The target is a bacterial anti-sigma factor antagonist.

Target sequence: MTVETKENGNEITIKPVGRLDTTTAPQLEIQINAVLEKAEQLILDFEELEYLSSAGLRVLLSAHKAFMKKGSGKMLICHVNETIYEVFEVTGFLDILNIE

Starting antibody Fv, with VH and VL each numbered sequentially: VH: QVQLQQSDAELVKPGASVKISCKASGYNFARITLHWVKQKPEQGLEWIGYIRLVIDETKYNEKFKGKATLTADKSSSTAYMQLNSLTSEDSAVYFCKMTGGRYWGQGTTLTVSS VL: DIVMTQSQKFMSTSLGNRVSVTCKASQNVNRRLAWFQQKPGQSPKTLIYSASRRKSGVPDRFTGSGSGTDFTLTINNVQSEDLAEYFCQQYKNSRLTFGGGTKLEIK

Structure prediction before any mutation:
Amino acid sequence: MTVETKENGNEITIKPVGRLDTTTAPQLEIQINAVLEKAEQLILDFEELEYLSSAGLRVLLSAHKAFMKKGSGKMLICHVNETIYEVFEVTGFLDILNIE
Amino acid sequence: QVQLQQSDAELVKPGASVKISCKASGYNFARITLHWVKQKPEQGLEWIGYIRLVIDETKYNEKFKGKATLTADKSSSTAYMQLNSLTSEDSAVYFCKMTGGRYWGQGTTLTVSS
Amino acid sequence: DIVMTQSQKFMSTSLGNRVSVTCKASQNVNRRLAWFQQKPGQSPKTLIYSASRRKSGVPDRFTGSGSGTDFTLTINNVQSEDLAEYFCQQYKNSRLTFGGGTKLEIK
Repeated sequence: MTVETKENGNEITIKPVGRLDTTTAPQLEIQINAVLEKAEQLILDFEELEYLSSAGLRVLLSAHKAFMKKGSGKMLICHVNETIYEVFEVTGFLDILNIE
Repeated sequence: QVQLQQSDAELVKPGASVKISCKASGYNFARITLHWVKQKPEQGLEWIGYIRLVIDETKYNEKFKGKATLTADKSSSTAYMQLNSLTSEDSAVYFCKMTGGRYWGQGTTLTVSS
Repeated sequence: DIVMTQSQKFMSTSLGNRVSVTCKASQNVNRRLAWFQQKPGQSPKTLIYSASRRKSGVPDRFTGSGSGTDFTLTINNVQSEDLAEYFCQQYKNSRLTFGGGTKLEIK
């Protein structure tokens, strides 16, 4: 998995490419944590994400909770393909995470 | 192919308990959230609660707290709803379904009759 | 709770016509809206999820539109097998709520 990051002021976009699984989830977690304090809008662009495991879901939940605890800023997940959307739907994470 | 297979219809006496099952196949059971829904004839659909297996969380509609208990057995890919202290008001068709709009069980008819 | 309202309880139409079933949410549900069909004595059959996405195997004469609070299920070229009750359901949050249903009658 590769991770592309763009910053435009307090709006930060992180684009993971490939698979978000047990071996790669920590890479995304590190990138999210690095921008947590300065981000008023974190966008996770899933356009090139092909797979999402339970480990990946836990990283996303932890990041969501971190923004809630911080009290400012929001995390948004976008460009989710049909396969990844179904994972969010069947896990019930659509009502936890902000997914477009 | 995702499939939710529910247990057969039940005829029970008032005051008894019943346990309705919902076996899921075609998806990783440990990752799903299953909801239970009540439908009485000529009435709307009523949400009972869910079990969210990825984080082992249950939540109930306040109306059904104490009436319904939701459990699951991950080894058999089966969710359960137990209904206690049955009355005629509990006579209905009960559905399990996944959170989204796509997957419904076939329904289990419960008749509570003296 | 997010209240889902289907103001049309009954609708009547003729074969081949176009009908629109409406559903209104009391709060923004984004695109987390499903439509399902139910015939007497049968389990619900999902037609549309995510407001406009047709479930596999559903004829393309069924279309969903809308987002936010106002949603429409459109049935083009109504067929005799479309005689049923149609419900909307929101899943914006895990406390699912349902519309009251719209019964479609075919003359």

All structures and changes in binding described here are computed predictions, and none has been checked by experiment.

The first trial changes VL Asn93 to Gly in CDR-L3 and comes out level with the start in the prediction. Either residue only grazes target Asp95, while hydrogen bonds elsewhere are both gained and lost. The starting design stays.

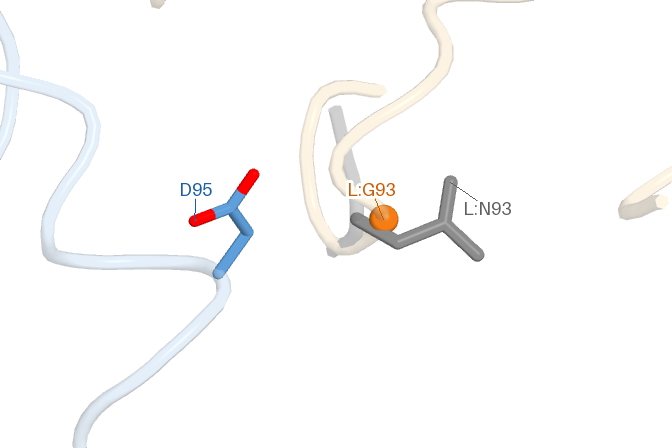
VL Asn93 to Gly beside target Asp95, with the old side chain in gray, the new one in orange and the target in blue. In every panel, a dashed line is a polar contact in that particular model; a bond that most other predictions lack is treated as absent in the text.

Trial 2 pairs VL Tyr49 to Lys in the framework with VL Tyr91 to Gln in CDR-L3. It comes out behind in the prediction and is dropped. The tyrosines had hydrogen-bonded to target Glu82 and Tyr85, respectively, and the second also rested against target Leu94. Losing them may be the cost, but the variant cannot be placed reliably on the target.

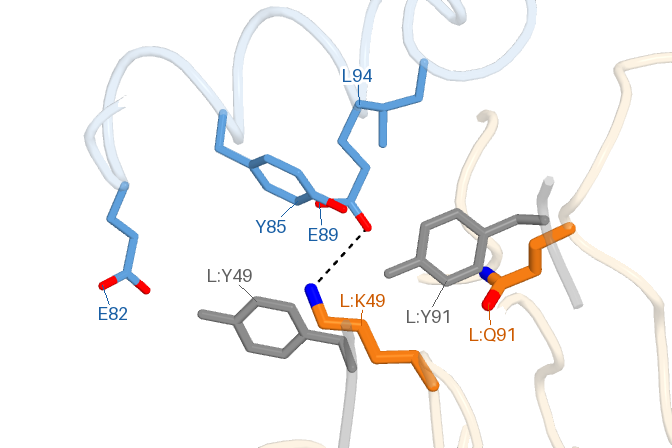
VL Tyr49 to Lys and Tyr91 to Gln, with target Glu82, Tyr85, Glu89 and Leu94.

VH Arg52 to Thr in CDR-H2, together with VL Tyr49 to Phe, also comes out behind the start in the prediction. The arginine had formed a salt bridge with target Asp95 and contacted Gly92 and Ile96. Threonine lacks its reach and charge, and phenylalanine lacks the hydroxyl for target Glu82. Either loss could matter, though the new contacts are uncertain.

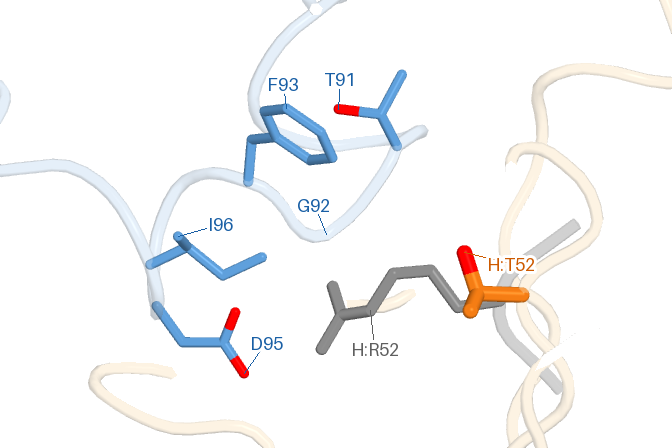
VH Arg52 to Thr, overlaid on the earlier design's pose, with target Gly92, Asp95 and Ile96.

Trial 4 combines VH Arg31 to Ile in CDR-H1 with VL Ser94 to Gly in CDR-L3. It comes out far ahead in the prediction and becomes the best design so far. Where arginine hydrogen-bonded to the backbone of target Leu52, isoleucine nestles against Ser54, Leu57 and Thr91, suggesting that this patch suits a nonpolar side chain. The glycine gives up serine's side-chain hydrogen bond to target Asp95 but keeps the backbone one. Neither edit can be credited alone.

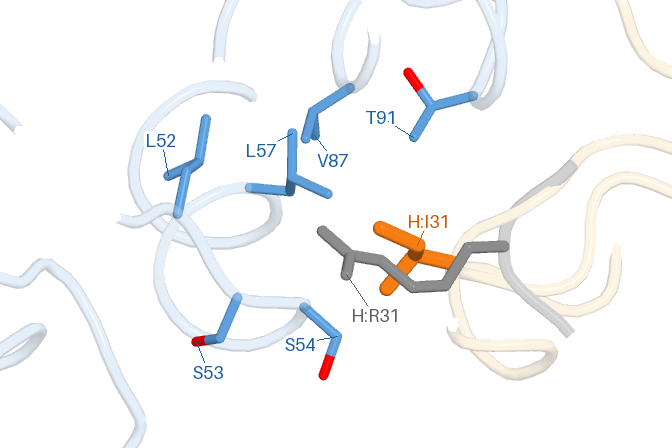
VH Arg31 to Ile, with target Leu52, Ser54, Leu57 and Thr91.

Next, VH Gly101 to Pro in CDR-H3 and VL Tyr91 to Gly come out far behind this new best in the prediction. The original glycine only brushed target Glu89, while the tyrosine by now lay against it and hydrogen-bonded to it. No dependable arrangement emerges for the variant, but proline may constrain the loop, and removing the ring may leave a gap.

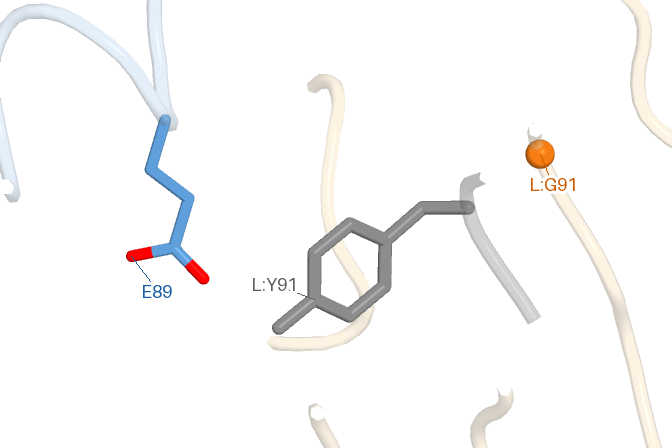
VL Tyr91 to Gly beside target Glu89.

With VH Ile31 to Arg and, in CDR-H3, VH Arg102 to Val, trial 6 comes out far behind in the prediction and is discarded. The restored arginine contacts target Ser54 but misses Leu57 and Thr91. Valine touches target Glu89 but cannot replace the salt bridges to Glu82, Glu86 and Glu89. Lost packing and lost charge pairing may both contribute.

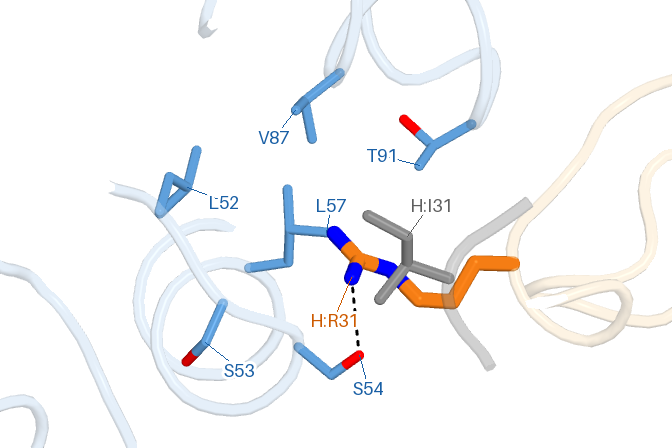
VH Ile31 to Arg, with target Ser54, Leu57 and Thr91.

VH Tyr103 to His, a single edit in CDR-H3, comes out behind in the prediction. Tyrosine leaned on target Glu86 and hydrogen-bonded to it, whereas histidine holds no lasting contact, perhaps because it is shorter. Some CDR-H1 packing disappears too. The tyrosine stays.

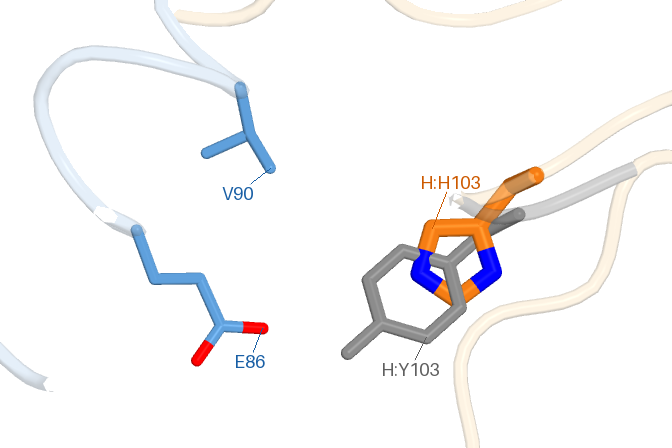
VH Tyr103 to His, with target Glu86 and Val90.

Trial 8 makes two CDR-H3 edits, VH Thr99 to Ser and VH Arg102 to Tyr. The prediction puts it about even with the best design so far, so neither is kept. Serine loosens threonine's contact with target Glu89, Val90 and Gly92, and the arginine's salt bridges vanish. However, tyrosine lies against target Glu86 and Val90, and VL gains contacts, which may compensate.

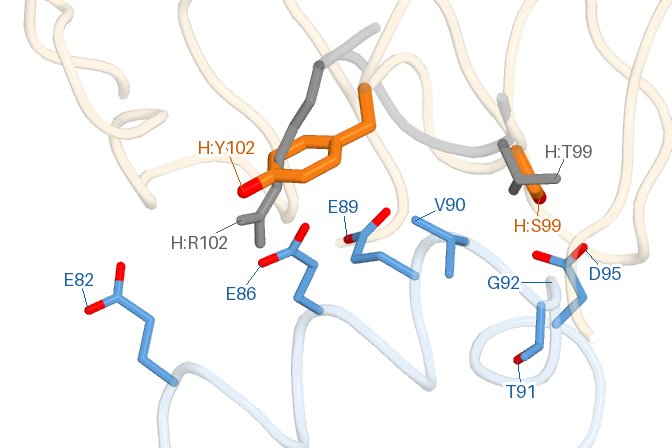
VH Thr99 to Ser and Arg102 to Tyr, with target Glu82, Glu86, Glu89, Val90 and Gly92.

On its own, VH Thr99 to Gly comes out ahead in the prediction and is carried forward. Glycine gives up most of threonine's packing, but neighboring VH Gly100 gains a backbone-to-backbone hydrogen bond with target Glu89, and VH Arg52 regains contact with target Ile96. Removing the side chain plausibly lets the loop's main chain settle against the target helix.

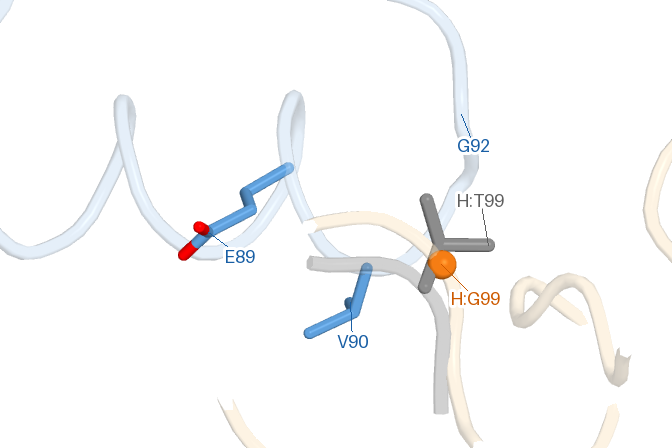
VH Thr99 to Gly, with target Glu89, Val90 and Gly92.

In trial 10, VH Ile31 to Leu and VH Arg52 to Asn come out behind in the prediction and are set aside. Leucine keeps target Ser54 but loses Leu57 and Thr91, so shape may matter as well as hydrophobicity. Asparagine hydrogen-bonds to the backbone of target Thr91 but forfeits the Asp95 salt bridge and the Ile96 contact.

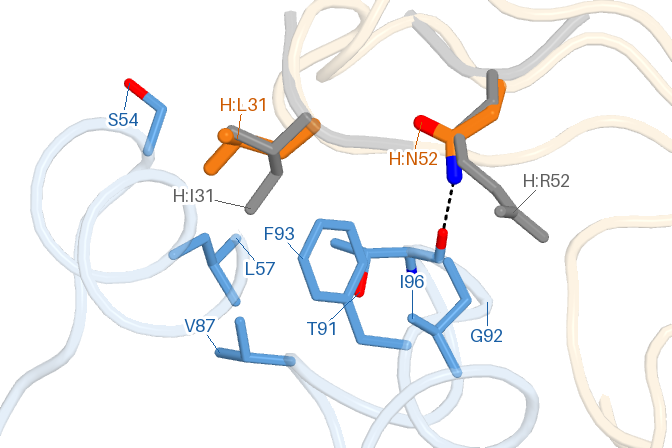
VH Ile31 to Leu and Arg52 to Asn, with target Ser54, Leu57, Thr91 and Ile96.

Changing VH Thr33 to Tyr in CDR-H1 and VL Gly94 to Ser leaves the variant behind the best design so far in the prediction. Tyrosine keeps the main-chain bond to target Val90 and adds a hydrogen bond to Asp95, but loses the one to Thr91's backbone. The serine no longer makes glycine's backbone bond to target Asp95. Nearby packing also thins, perhaps because the large ring displaces its neighbors.

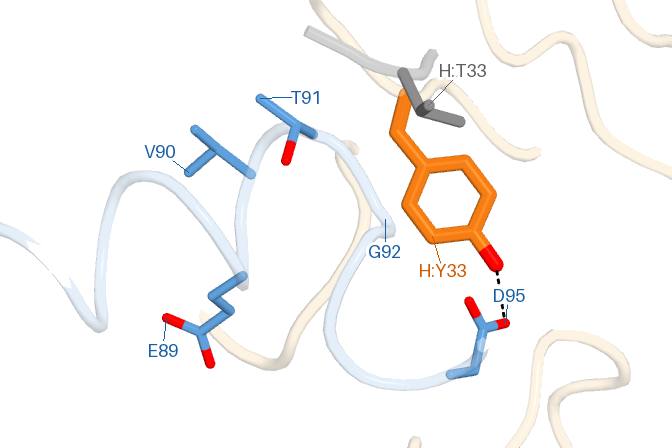
VH Thr33 to Tyr, with target Val90, Thr91, Gly92 and Asp95.

Trial 12 takes VH Ile32 to Leu in CDR-H1 and VH Val54 to Ile in CDR-H2. The pair comes out ahead in the prediction, and both edits are kept. Leucine sits on target Val90 as its predecessor did. VH Ile54 retains target Leu57 and Phe93 and trades Ser54 for Arg58, to which its backbone also hydrogen-bonds. The extra carbon may fill this patch better, though the two edits are not tested separately.

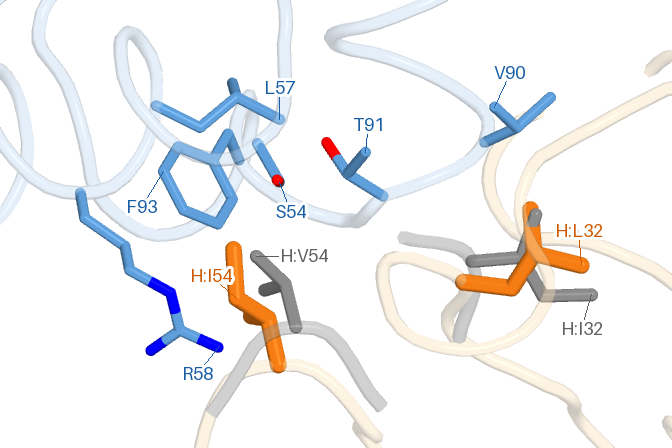
VH Ile32 to Leu and Val54 to Ile, with target Leu57, Arg58, Val90 and Phe93.

VH Gly99 to Trp comes out behind in the prediction, so glycine remains. The big ring adds packing against target Glu89, Val90, Gly92 and Asp95, yet VL Gly94 loses its bond to target Asp95, and VL Tyr49 its packing against target Glu82. Bulk here seems to buy local contact at the expense of the wider fit.

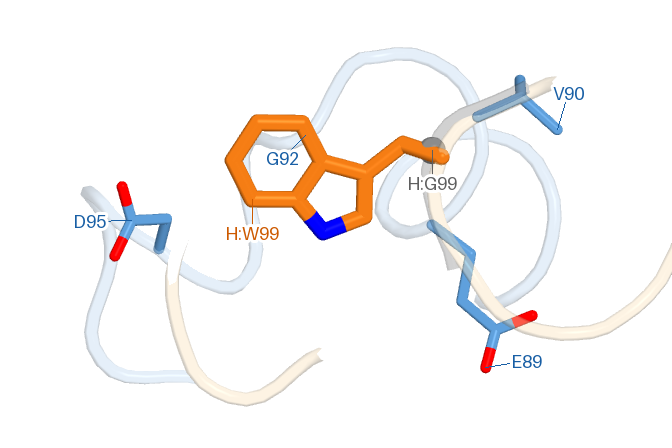
VH Gly99 to Trp, with target Glu89, Val90, Gly92 and Asp95.

For VH Asn28 to Asp in CDR-H1, the prediction is essentially unchanged, and the edit is not adopted. Asparagine had no consistent contact and aspartate only skims target Ser54, as might be expected at the rim of an interface.

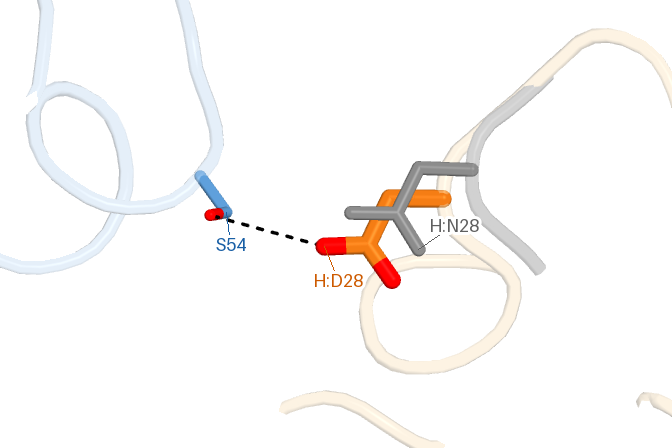
VH Asn28 to Asp beside target Ser54.

Trial 15 repeats VL Asn93 to Gly on the best design so far and again comes out level in the prediction. This time a glancing contact with target Asp95 becomes a backbone hydrogen bond, but VH Arg52 loses its bond to target Gly92, possibly canceling the gain. The asparagine stays.

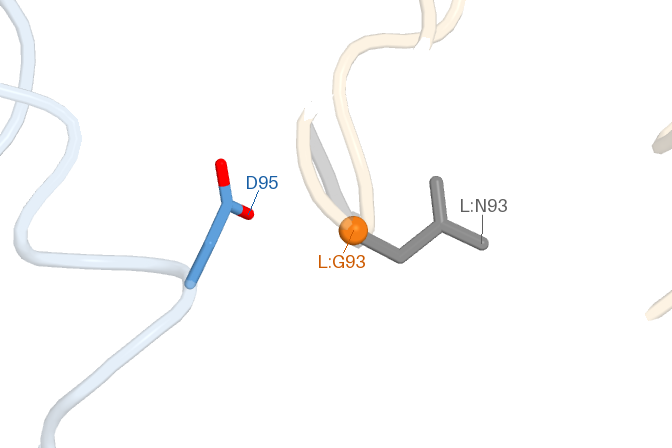
VL Asn93 to Gly beside target Asp95.

The best design overall comes from trial 12 and is far ahead of the start in the prediction, with a confidently modeled interface. It carries VH Arg31 to Ile, Ile32 to Leu, Val54 to Ile and Thr99 to Gly, plus VL Ser94 to Gly.

Final sequence: VH: QVQLQQSDAELVKPGASVKISCKASGYNFAILTLHWVKQKPEQGLEWIGYIRLIIDETKYNEKFKGKATLTADKSSSTAYMQLNSLTSEDSAVYFCKMGGGRYWGQGTTLTVSS VL: DIVMTQSQKFMSTSLGNRVSVTCKASQNVNRRLAWFQQKPGQSPKTLIYSASRRKSGVPDRFTGSGSGTDFTLTINNVQSEDLAEYFCQQYKNGRLTFGGGTKLEIK

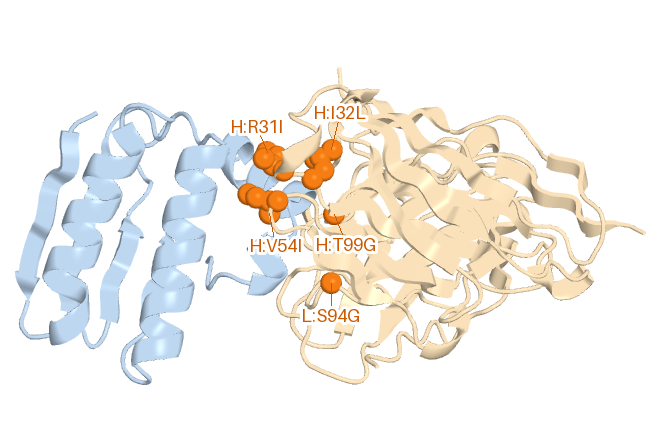
The final complex, with the target in pale blue, the binder in pale orange and side chains that differ from the start as orange spheres.

Against this target, the predictions favor branched nonpolar side chains at three places: VH Ile31 against target Ser54 and Thr91, VH Leu32 against target Val90, and VH Ile54 against target Leu57, Arg58 and Phe93. They also favor small residues where main chains make hydrogen bonds, namely VH Thr33, VL Gly94 and VH Gly99 beside Gly100.

The target's acidic residues are met by arginines and tyrosines. VH Arg52 pairs with target Asp95, and VH Arg102 with target Glu82, Glu86 and Glu89, although one variant with tyrosine at VH 102 holds level. VH Tyr27 and Tyr103 and VL Tyr49 and Tyr91 add hydrogen bonds to those glutamates.

Single edits argue against tryptophan at VH 99 and histidine at VH 103. Less directly, paired edits argue against arginine or leucine at VH 31, a large ring at VH 33, shortening VH Arg52, proline at VH 101, valine at VH 102 and replacing the two VL tyrosines.